# Substitutions in a minibinder against a DUF1905 domain-containing protein from Bacteroidota

Target sequence: MSATFTSKIEHLDKLKMSYISVSDEILESFMEEGDKLLYNQRFNVTINNEVTWQGGTVSLGNNTAYITFSKARMKKIGVTLGDTVTVHLEKNRSEYGFDVPEEFEEVLRQDPHANERFSKLPKGMRRGIIYIVLQLKSSEKRIEKSLFFMENLKRAPEKVTMRHLLGKDLL

Starting binder sequence: MTAEEIAEKLYEGAQPYFDMYNELFEVFLEIADEEGEDEDEILDVREQMAQWALQDAQEELENQ

Backbone model:
Amino acid sequence: MSATFTSKIEHLDKLKMSYISVSDEILESFMEEGDKLLYNQRFNVTINNEVTWQGGTVSLGNNTAYITFSKARMKKIGVTLGDTVTVHLEKNRSEYGFDVPEEFEEVLRQDPHANERFSKLPKGMRRGIIYIVLQLKSSEKRIEKSLFFMENLKRAPEKVTMRHLLGKDLL
Amino acid sequence: MTAEEIAEKLYEGAQPYFDMYNELFEVFLEIADEEGEDEDEILDVREQMAQWALQDAQEELENQ
């Protein structure tokens, strides 16, 4: 499922970010059976056929939403505030918008206790620590960091915070 | 209500998520230094985490 439309690059001063807008009607066209939330959808976002990333939407009101368009990406393709761009959306059905490192999955598979606690974490915490593991370029470092997070998770109190996962505030 | 006013309210409700992602971003900065990531990539990750905070806050509100 995909959609193509044009949008003008705008700026939200309060959030200090640039964005493109998308109508609620377009977002509704992507809704599938079992989907509950209009704005919880994630997309492979392509601008001018030049840059693609995983993006989500946040409501703007007035039957529209925005997708953040980073300064780094704008610089990469030579666009700026006020430019009209072609937006292509394809629905992204991955849980986090990126591939989970094989090392992280294996660490969880080998440790059912850690896995159970991990599955109960808020999605943002899960996404966050997996993303950190993904940034490590060597398999050995990804394994080490995955084990670090999971050991901290098992040592954390019942209410887990990001600080606990990062090895802070643990007794 | 204007787009800026809507953004302001969401931004305020997102503060716990910004705090969480700020902790995570500091870890990313350490990795970026070790792995030799450039300034543009670091800025891109910062903006991505800010967007994640806003999405998490919005999702929480929609689930209430």
């Amino acid at each position: 499922m995909s959609a193509t439309f044009t949008s003008k690059i705008e700026h939200l001063d309060k959030l200090k970010m640039s964005y493109i807008s998308v109508s609620d009607e377009i977002l509704e066209s992507f809704m599938e059976e079992g989907d509950k939330l209009l704005y919880n959808q994630r997309f492979n976002v392509t601008i001018n056929n030049e840059v693609t990333w995983q993006g989500g939407t946040v409501s703007l009101g007035n039957n529209t939403a925005y997708i953040t368009f980073s300064k780094a990406r704008m610089k990469k393709i030579g666009v700026t505030l006020g430019d009209t761009v072609t937006v292509h959306l394809e629905k992204n059905r991955s849980e986090y918008g990126f591939d989970v490192p094989e090392e992280f999955e294996e660490v969880l598979r080998q440790d059912p206790h850690a896995n159970e606690r991990f599955s109960k974490l808020p999605k943002g915490m899960r996404r966050g620590i997996i993303y950190i593991v993904l940034q490590l370029k060597s398999s050995e470092k990804r394994i080490e960091k995955s084990l670090f997070f999971m050991e901290n998770l098992k040592r954390a109190p019942e209410k887990v915070t990001m600080r606990h996962l990062l090895g802070k505030d643990l007794l | 209500m204007t787009a800026e006013e809507i953004a302001e309210k969401l931004y305020e409700g997102a503060q716990p998520y910004f705090d969480m992602y700020n902790e995570l971003f500091e870890v990313f900065l350490e990795i970026a230094d070790e792995e030799g990531e450039d300034e543009d990539e670091i800025l891109d990750v910062r903006e991505q985490m800010a967007q994640w905070a806003l999405q998490d806050a919005q999702e929480e509100l929609e689930n209430q």

All structures and changes in binding described here are computational predictions, and none is confirmed by measurement.

## Step 1

Problem: The binder's Leu24 rests against target Gly128, Ile132 and Met162, while its Glu35 hydrogen-bonds to target Lys137 and pairs with Lys141. Does Leu24 to Tyr with Glu35 to Met improve predicted binding?

Solution: No, it is a predicted regression, so the starting design remains the running best. Tyr24 trades target Gly128 and Ile132 for Gly124 and Met125. Met35 touches target Leu136 but loses the polar links. Either a poorly fitting ring or the missing bonds could be responsible.

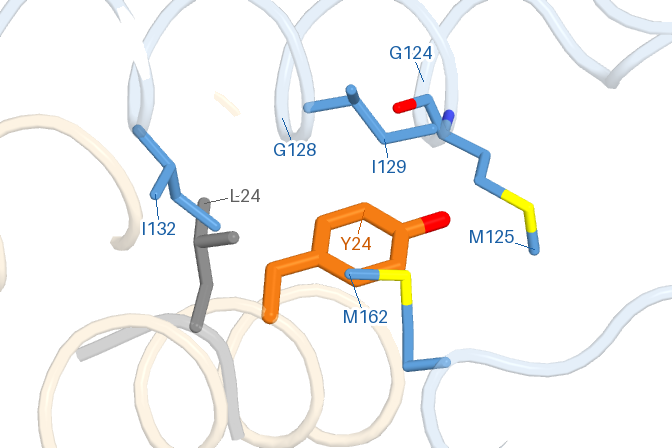
Leu24 to Tyr, with the old side chain gray, the new one orange, and target residues including Met125, Ile132 and Met162 blue. In every panel, a dashed line is a polar contact in that particular model; the text goes by what most predictions agree on, which may be fewer bonds.

## Step 2

Problem: The binder's Asp44 hydrogen-bonds to target Ser70, which binder Glu47 also touches. Say what Asp44 to Val with Glu47 to Asp does to the interaction.

Solution: Nothing notable; the predicted interaction holds, and neither substitution is kept. Asp47 still reaches target Ser70, and Val44 leans on target Arg73, perhaps offsetting the lost hydrogen bond.

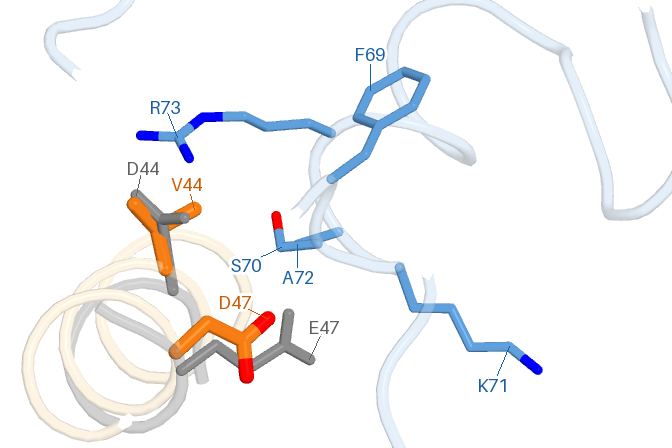
Asp44 to Val and Glu47 to Asp beside target Ser70 and Arg73.

## Step 3

Problem: In the binder, Ala3 grazes target Leu12 and Leu60, Tyr11 contacts target Leu15, Glu23 pairs with target Arg163 and Lys168, and Met49 meets target Tyr131. Do Ala3 to Leu, Tyr11 to Met, Glu23 to Asp and Met49 to Thr compromise binding?

Solution: Yes, predicted binding is compromised, and the running best stands. Leu3 reaches target Leu60 and Met11 retains target Leu15, but Asp23 loses its salt bridges and Thr49 hardly reaches target Tyr131. Shortening these two side chains may be the cost.

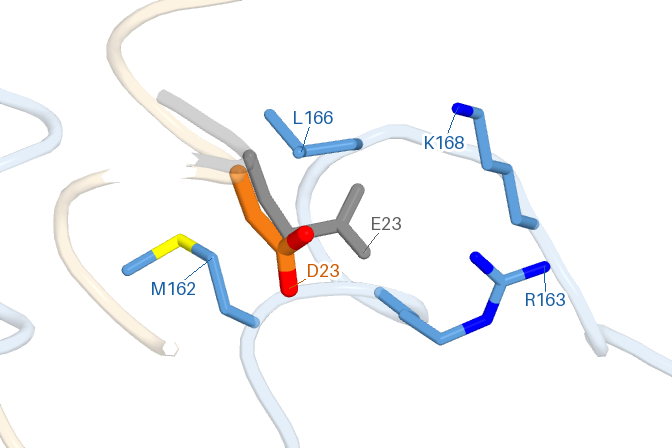
Glu23 to Asp beside target Arg163 and Lys168.

## Step 4

Problem: The binder's Glu8, Asp44 and Val45 contact target Lys14, Ser70 and Tyr131 respectively, and its Gln58 hydrogen-bonds to the target backbone at Thr57 and Ser59. Before anyone orders Glu8 to Lys, Asp44 to Ser, Val45 to Ile and Gln58 to Trp, does the set hurt binding?

Solution: Yes, predicted binding suffers, and the set is dropped. Trp58 lies against target Tyr39, Asn40, Val58 and Ser59 without the backbone bonds. Ile45 keeps its partner, while Lys8 and Ser44 nearly lose theirs. Placing lysine near target Lys14 may also be unfavorable.

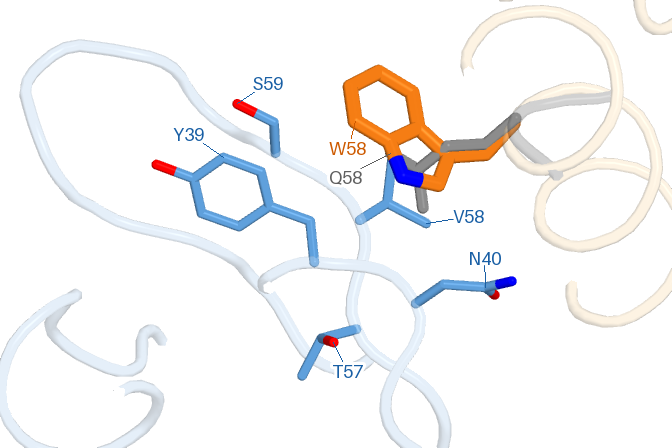
Gln58 to Trp beside target Tyr39, Asn40 and Val58.

## Step 5

Problem: The binder's Val27 and Ile31 share target Ile132, its Trp52 sits against target Phe98, Arg127 and Tyr131, and its Gln58 touches target Tyr39 and Val58. Do Val27 to Trp, Ile31 to Leu, Trp52 to Ala and Gln58 to Phe improve binding?

Solution: No, the prediction is a regression, and nothing carries forward. Trp27 reaches target Lys145, Phe148 and Phe149, Leu31 moves to target Lys145, and Phe58 keeps packing but makes no hydrogen bonds. Ala52 has no lasting contact, so removing that ring plausibly contributes.

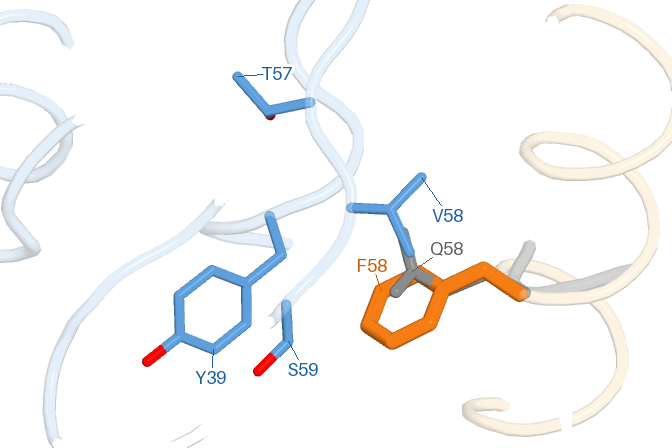
Gln58 to Phe beside target Tyr39, Val58 and Ser59.

## Step 6

Problem: The binder's Met20 lies against target Gly124, Met125 and Met162, and its Gln58 bonds to the backbone of target Thr57 and Ser59. What does Met20 to Trp with Gln58 to Asn do to the interaction?

Solution: The modelled interaction holds, leaving the running best unchanged. Trp20 adds target Pro122, while Asn58 retains only target Val58. Either the backbone bonds matter little or the added packing compensates.

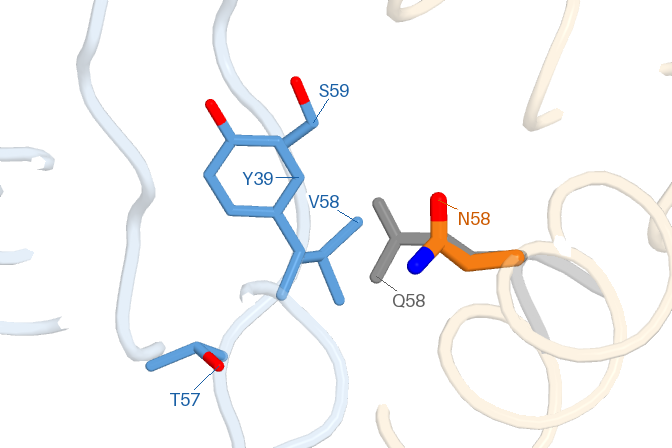
Gln58 to Asn beside target Thr57, Val58 and Ser59.

## Step 7

Problem: The binder's Asp56 forms a salt bridge with target Arg127, and its Glu62 touches target Leu37. Does Asp56 to Asn with Glu62 to His compromise binding relative to the running best?

Solution: No, it is predicted to match the running best, which stays. Asn56 hydrogen-bonds to target Arg127 and touches Gly124, while His62 adds target Tyr39. A neutral hydrogen bond may be an adequate replacement for this charge pair.

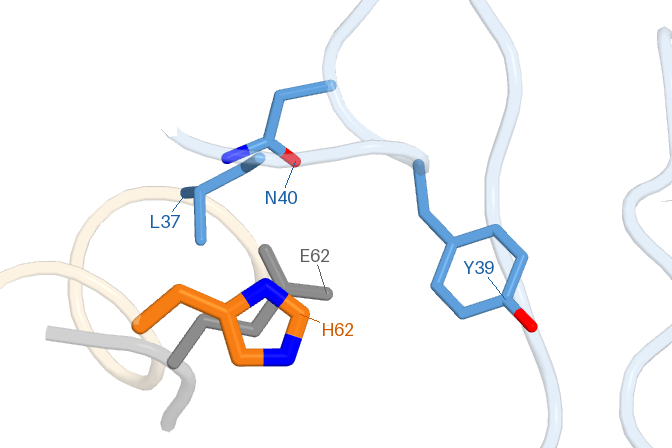
Glu62 to His beside target Leu37 and Tyr39.

## Step 8

Problem: The binder's Ala3 skims target Leu12 and Leu60, and its Leu24 nestles against target Gly128, Ile132 and Met162. Would a design ordered with Ala3 to Ile and Leu24 to Gln bind less well?

Solution: Yes, binding is expected to suffer, and both are discarded. Ile3 remains marginal. Gln24 keeps target Met162 and bonds to the Gly124 backbone but leaves Gly128 and Ile132. Together with step 1, this suggests that the patch prefers a nonpolar side chain to one offering a hydrogen bond.

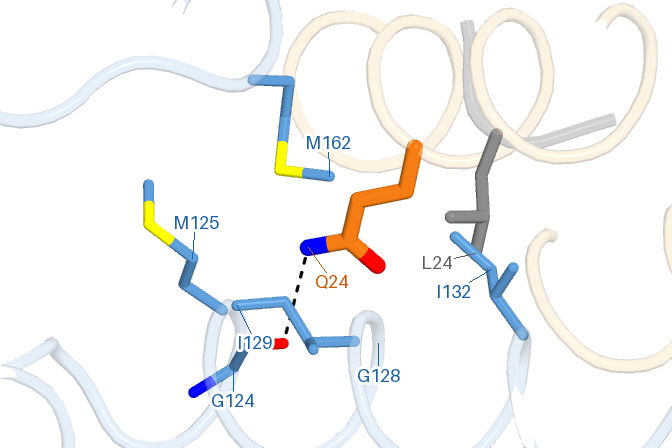
Leu24 to Gln beside target Gly124, Ile132 and Met162.

## Step 9

Problem: The binder's Ala3 brushes target Leu60, its Asp40 and Asp56 pair with target Lys75 and Arg127 respectively, and its Gln48 hydrogen-bonds to target Tyr131. Do Ala3 to Leu, Asp40 to Trp, Gln48 to Trp and Asp56 to Tyr represent an improvement?

Solution: No, a large regression is predicted, and the running best stands. Leu3 meets target Leu60, Trp40 target Ala72, Trp48 target Gln54 and Tyr131, and Tyr56 target Lys123, Gly124 and Arg127. Both salt bridges disappear. Bulky rings probably suit this positively charged surface poorly, though no single substitution can be blamed.

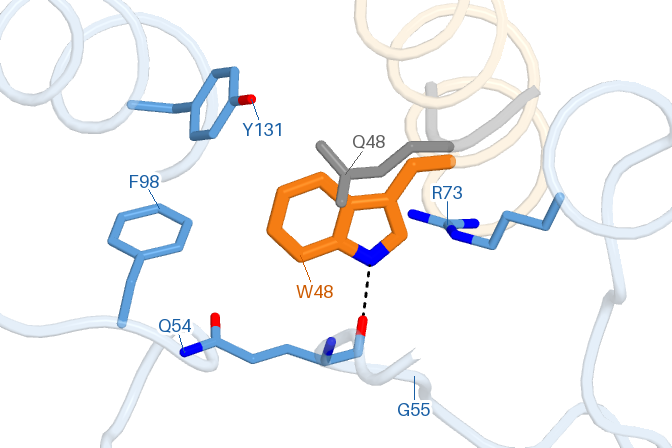
Gln48 to Trp beside target Gln54 and Tyr131.

## Step 10

Problem: The binder's Glu23 pairs with target Arg163 and Lys168, its Gln48 hydrogen-bonds to target Tyr131, and its Gln51 and Gln58 bond to the target backbone. Say what Glu23 to Gln, Gln48 to Lys, Gln51 to Glu and Gln58 to Leu do to the interaction.

Solution: Nothing notable happens to predicted binding, and none is kept. The binder shifts, with Gln23 on target Met162 and Leu58 on target Val58. Glu51 bonds to target Thr68 and pairs with Arg73, whose positive charge also lies near binder Lys48. Gains and losses may cancel.

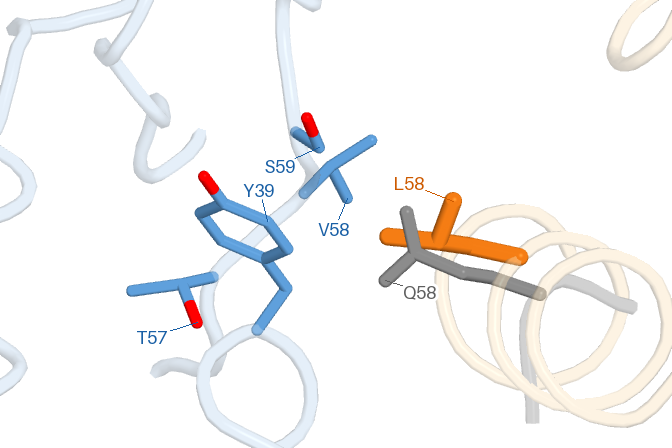
Gln58 to Leu beside target Tyr39 and Val58.

## Step 11

Problem: The binder's Glu4 touches target Leu12 and bonds to the backbone of Asp13 and Lys14, while its Glu47 touches target Ser70. Does Glu4 to Lys with Glu47 to Met compromise binding?

Solution: No, computed binding matches the running best, which is retained. Lys4 keeps only target Leu12, and Met47 spreads across target Met17, Thr68 and Ser70. Extra packing and relief from repulsion by target Asp13 may balance the lost bonds.

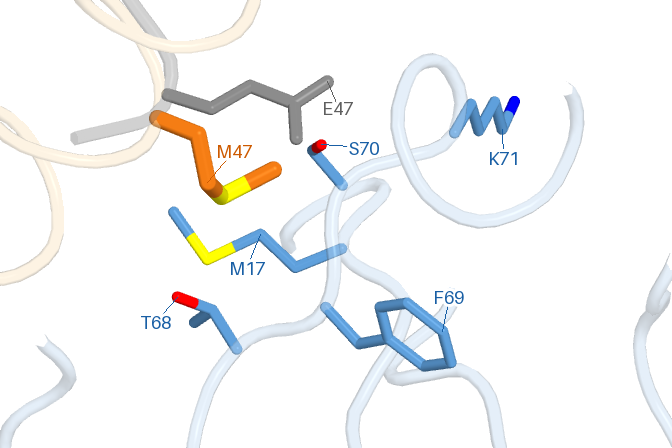
Glu47 to Met beside target Met17, Thr68 and Ser70.

## Step 12

Problem: The binder's Tyr21 hydrogen-bonds to target Arg127, and its Glu34 scarcely reaches target Lys141. Before Tyr21 to Arg with Glu34 to Asp goes on an order sheet, does it hurt binding?

Solution: No, the prediction is essentially neutral, and the running best stays. Neither new residue holds a stable contact, while binder Gln55 gains bonds to the target backbone. The original contacts appear dispensable.

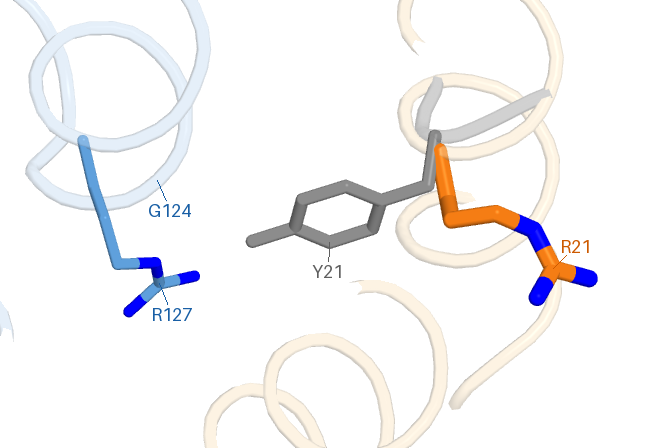
Tyr21 to Arg with target Gly124 and Arg127.

## Step 13

Problem: The binder's Glu35 bonds to target Lys137 and pairs with Lys141, and its Trp52 rests on target Phe98, Arg127 and Tyr131. Does Glu35 to Gln with Trp52 to Phe improve binding?

Solution: Yes, an improvement is predicted, and this variant becomes the running best. Gln35 gives up the salt bridge but bonds to the backbone of target Gln135 and Lys137. Phe52 keeps the same partners, and its backbone bonds to target Arg127. An amide, able both to donate and to accept hydrogen bonds, may suit that stretch of backbone, or the smaller ring may fit better; the effects cannot be separated.

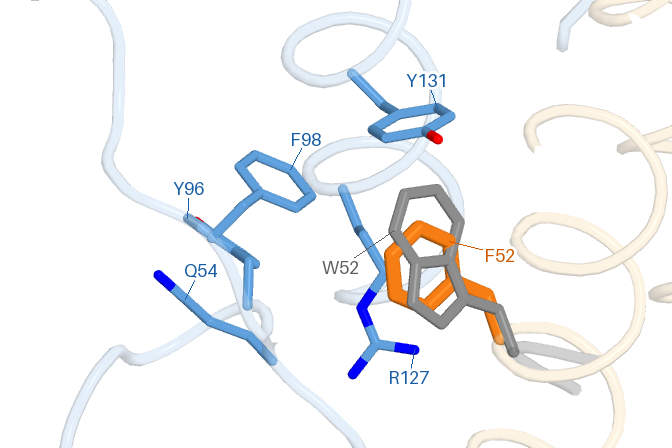
Trp52 to Phe beside target Phe98, Arg127 and Tyr131.

## Step 14

Problem: In the new running best, binder Asp44 bonds to target Ser70 and pairs with Arg73, while binder Asn63 grazes target Leu37. What does Asp44 to Trp with Asn63 to Met do to the interaction?

Solution: The predicted interaction holds, and neither is adopted. Trp44 lies against target Trp53, Ser70 and Arg73, perhaps replacing polar bonds with comparable packing. Met63 finds no regular partner.

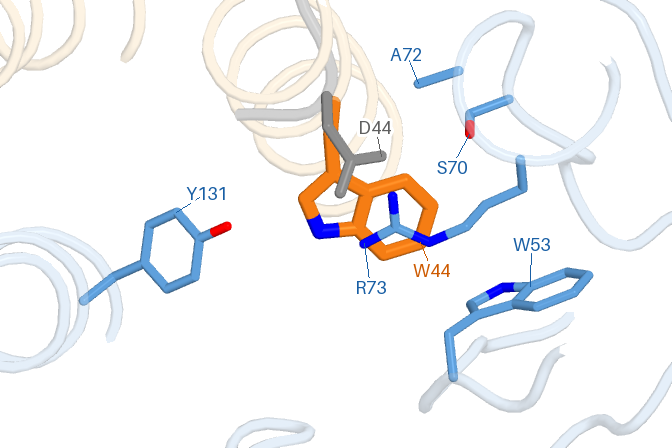
Asp44 to Trp beside target Trp53, Ser70 and Arg73.

## Step 15

Problem: The binder's Tyr11 contacts target Lys14 and Leu15, and its Val45 now only brushes target Tyr131 and Gln135. Does Tyr11 to Met with Val45 to Ala compromise binding?

Solution: No, expected binding is level, and the running best is unchanged. Met11 keeps target Leu15, and Ala45 still brushes target Tyr131. Neither the ring nor the branched side chain seems essential.

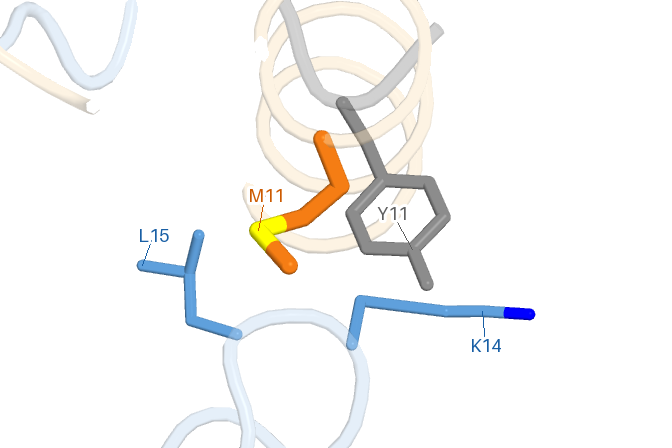
Tyr11 to Met beside target Lys14 and Leu15.

## Step 16

Problem: In the binder, Ile31 touches target Leu136, Gln35 bonds to target Gln135 and Lys137, Glu47 contacts target Ser70 and Lys71, and Glu59 engages target Asn40 and Lys123. Before they are ordered, do Ile31 to Leu, Gln35 to Leu, Glu47 to Ser and Glu59 to Arg hurt binding?

Solution: Yes, modelled binding suffers, and all are dropped. Leu31 moves to target Lys145 and Phe149, Leu35 touches target Leu136, Ser47 nearly loses contact, and Arg59 approaches the like-charged target Arg42. As in step 1, a nonpolar residue at binder position 35 forfeits backbone bonds, one plausible cause among several.

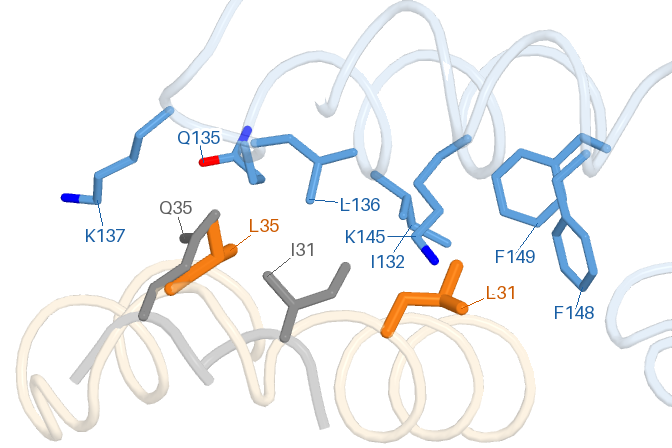
Ile31 to Leu and Gln35 to Leu beside target Leu136, Lys137, Lys145 and Phe149.

## Step 17

Problem: In the binder, Ala7 has no consistent contact, Tyr21 touches target Gly128, Val45 skims target Tyr131, and Glu59 engages target Asn40 and Lys123. Do Ala7 to Val, Tyr21 to Glu, Val45 to Ile and Glu59 to Tyr improve binding?

Solution: No; predicted binding is neither better nor worse, so the running best stays. Val7 reaches target Leu12 and Leu60, Glu21 pairs with target Arg127, Ile45 meets target Tyr131, and Tyr59 meets target Leu37. Salt bridges lost at binder positions 44 and 59 may offset these gains.

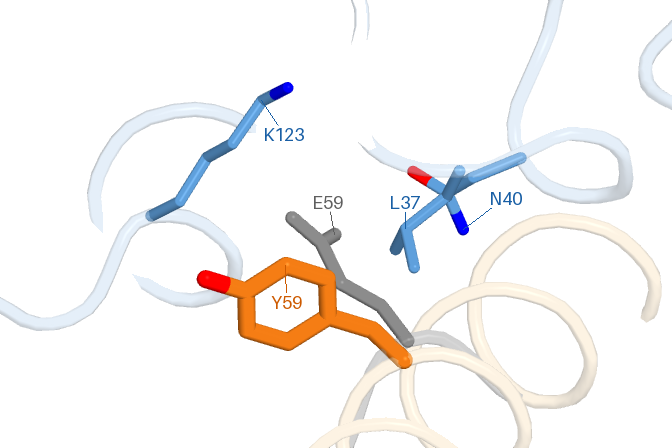
Glu59 to Tyr beside target Leu37, Asn40 and Lys123.

## Step 18

Problem: In the binder, Glu8 touches target Lys14, Val27 contacts target Ile132 and Leu166, Glu37 in the loop pairs with target Lys137, and Leu43 grazes target Ala72. Say what Glu8 to Leu, Val27 to Met, Glu37 to Tyr and Leu43 to Glu do to the interaction.

Solution: They are predicted to tighten it, and all enter the running best. Met27 keeps its partners and adds target Lys145, Phe148 and Phe149. Leu8 adds target Leu15, Tyr37 hydrogen-bonds to target Gln135, and Glu43 bonds to the backbone of target Lys71. Flexible methionine may fill this largely hydrophobic patch better than the tryptophan of step 5, which loses target Ile132, but the credit belongs to the whole set.

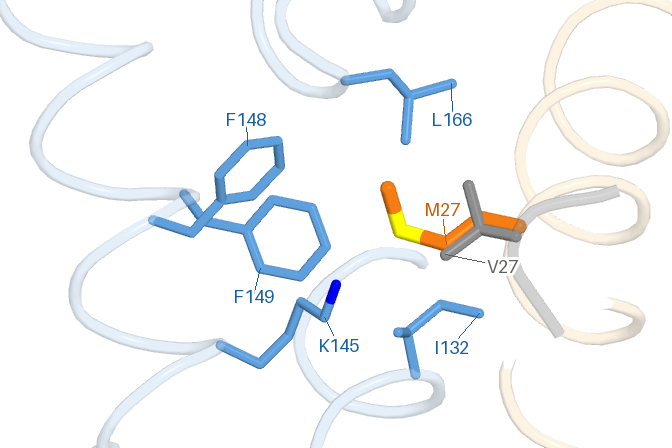
Val27 to Met beside target Ile132, Phe148, Phe149 and Leu166.

## The overall best design

The design from step 18 is predicted to bind better than the start: MTAEEIALKLYEGAQPYFDMYNELFEMFLEIADEQGYDEDEIEDVREQMAQFALQDAQEELENQ

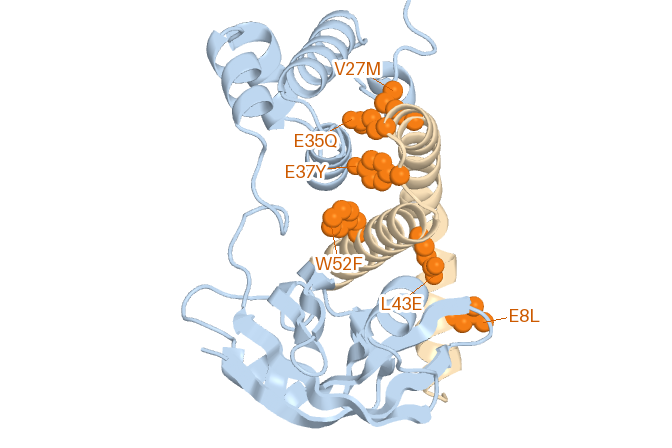
The final complex, with the target pale blue, the binder pale orange, and side chains that differ from the start as orange spheres.

## What this target wants from a binder

Because every step combines substitutions, preferences at single positions are inferences. On the binder's first helix, the predictions favor a nonpolar face of Met20, Leu24, Met27 and Ile31 against the target surface around Met125, Ile132, Leu136, Phe149 and Met162. Leu8 adds packing on target Leu15. Near the binder's loop, they favor hydrogen-bonding side chains, Gln35 and Tyr37, facing target Gln135 and Lys137.

On the second helix, they favor Phe52 against target Phe98, Arg127 and Tyr131, with a long Met49 nearby. Acidic or polar residues at binder positions 40, 43 and 56 appear to suit the basic target surface, while positions 11, 21, 44, 45 and 47 tolerate some variety.

The predictions disfavor combinations that put tyrosine or glutamine at binder position 24, make position 35 nonpolar, shorten positions 23 and 49 together, or strip the ring from position 52. Larger residues at 3, leucine at 31 and aromatics at 58 appear only in designs predicted to bind less well. The clearest thing to avoid is the combination that loads binder positions 40, 48 and 56 with bulky aromatic rings.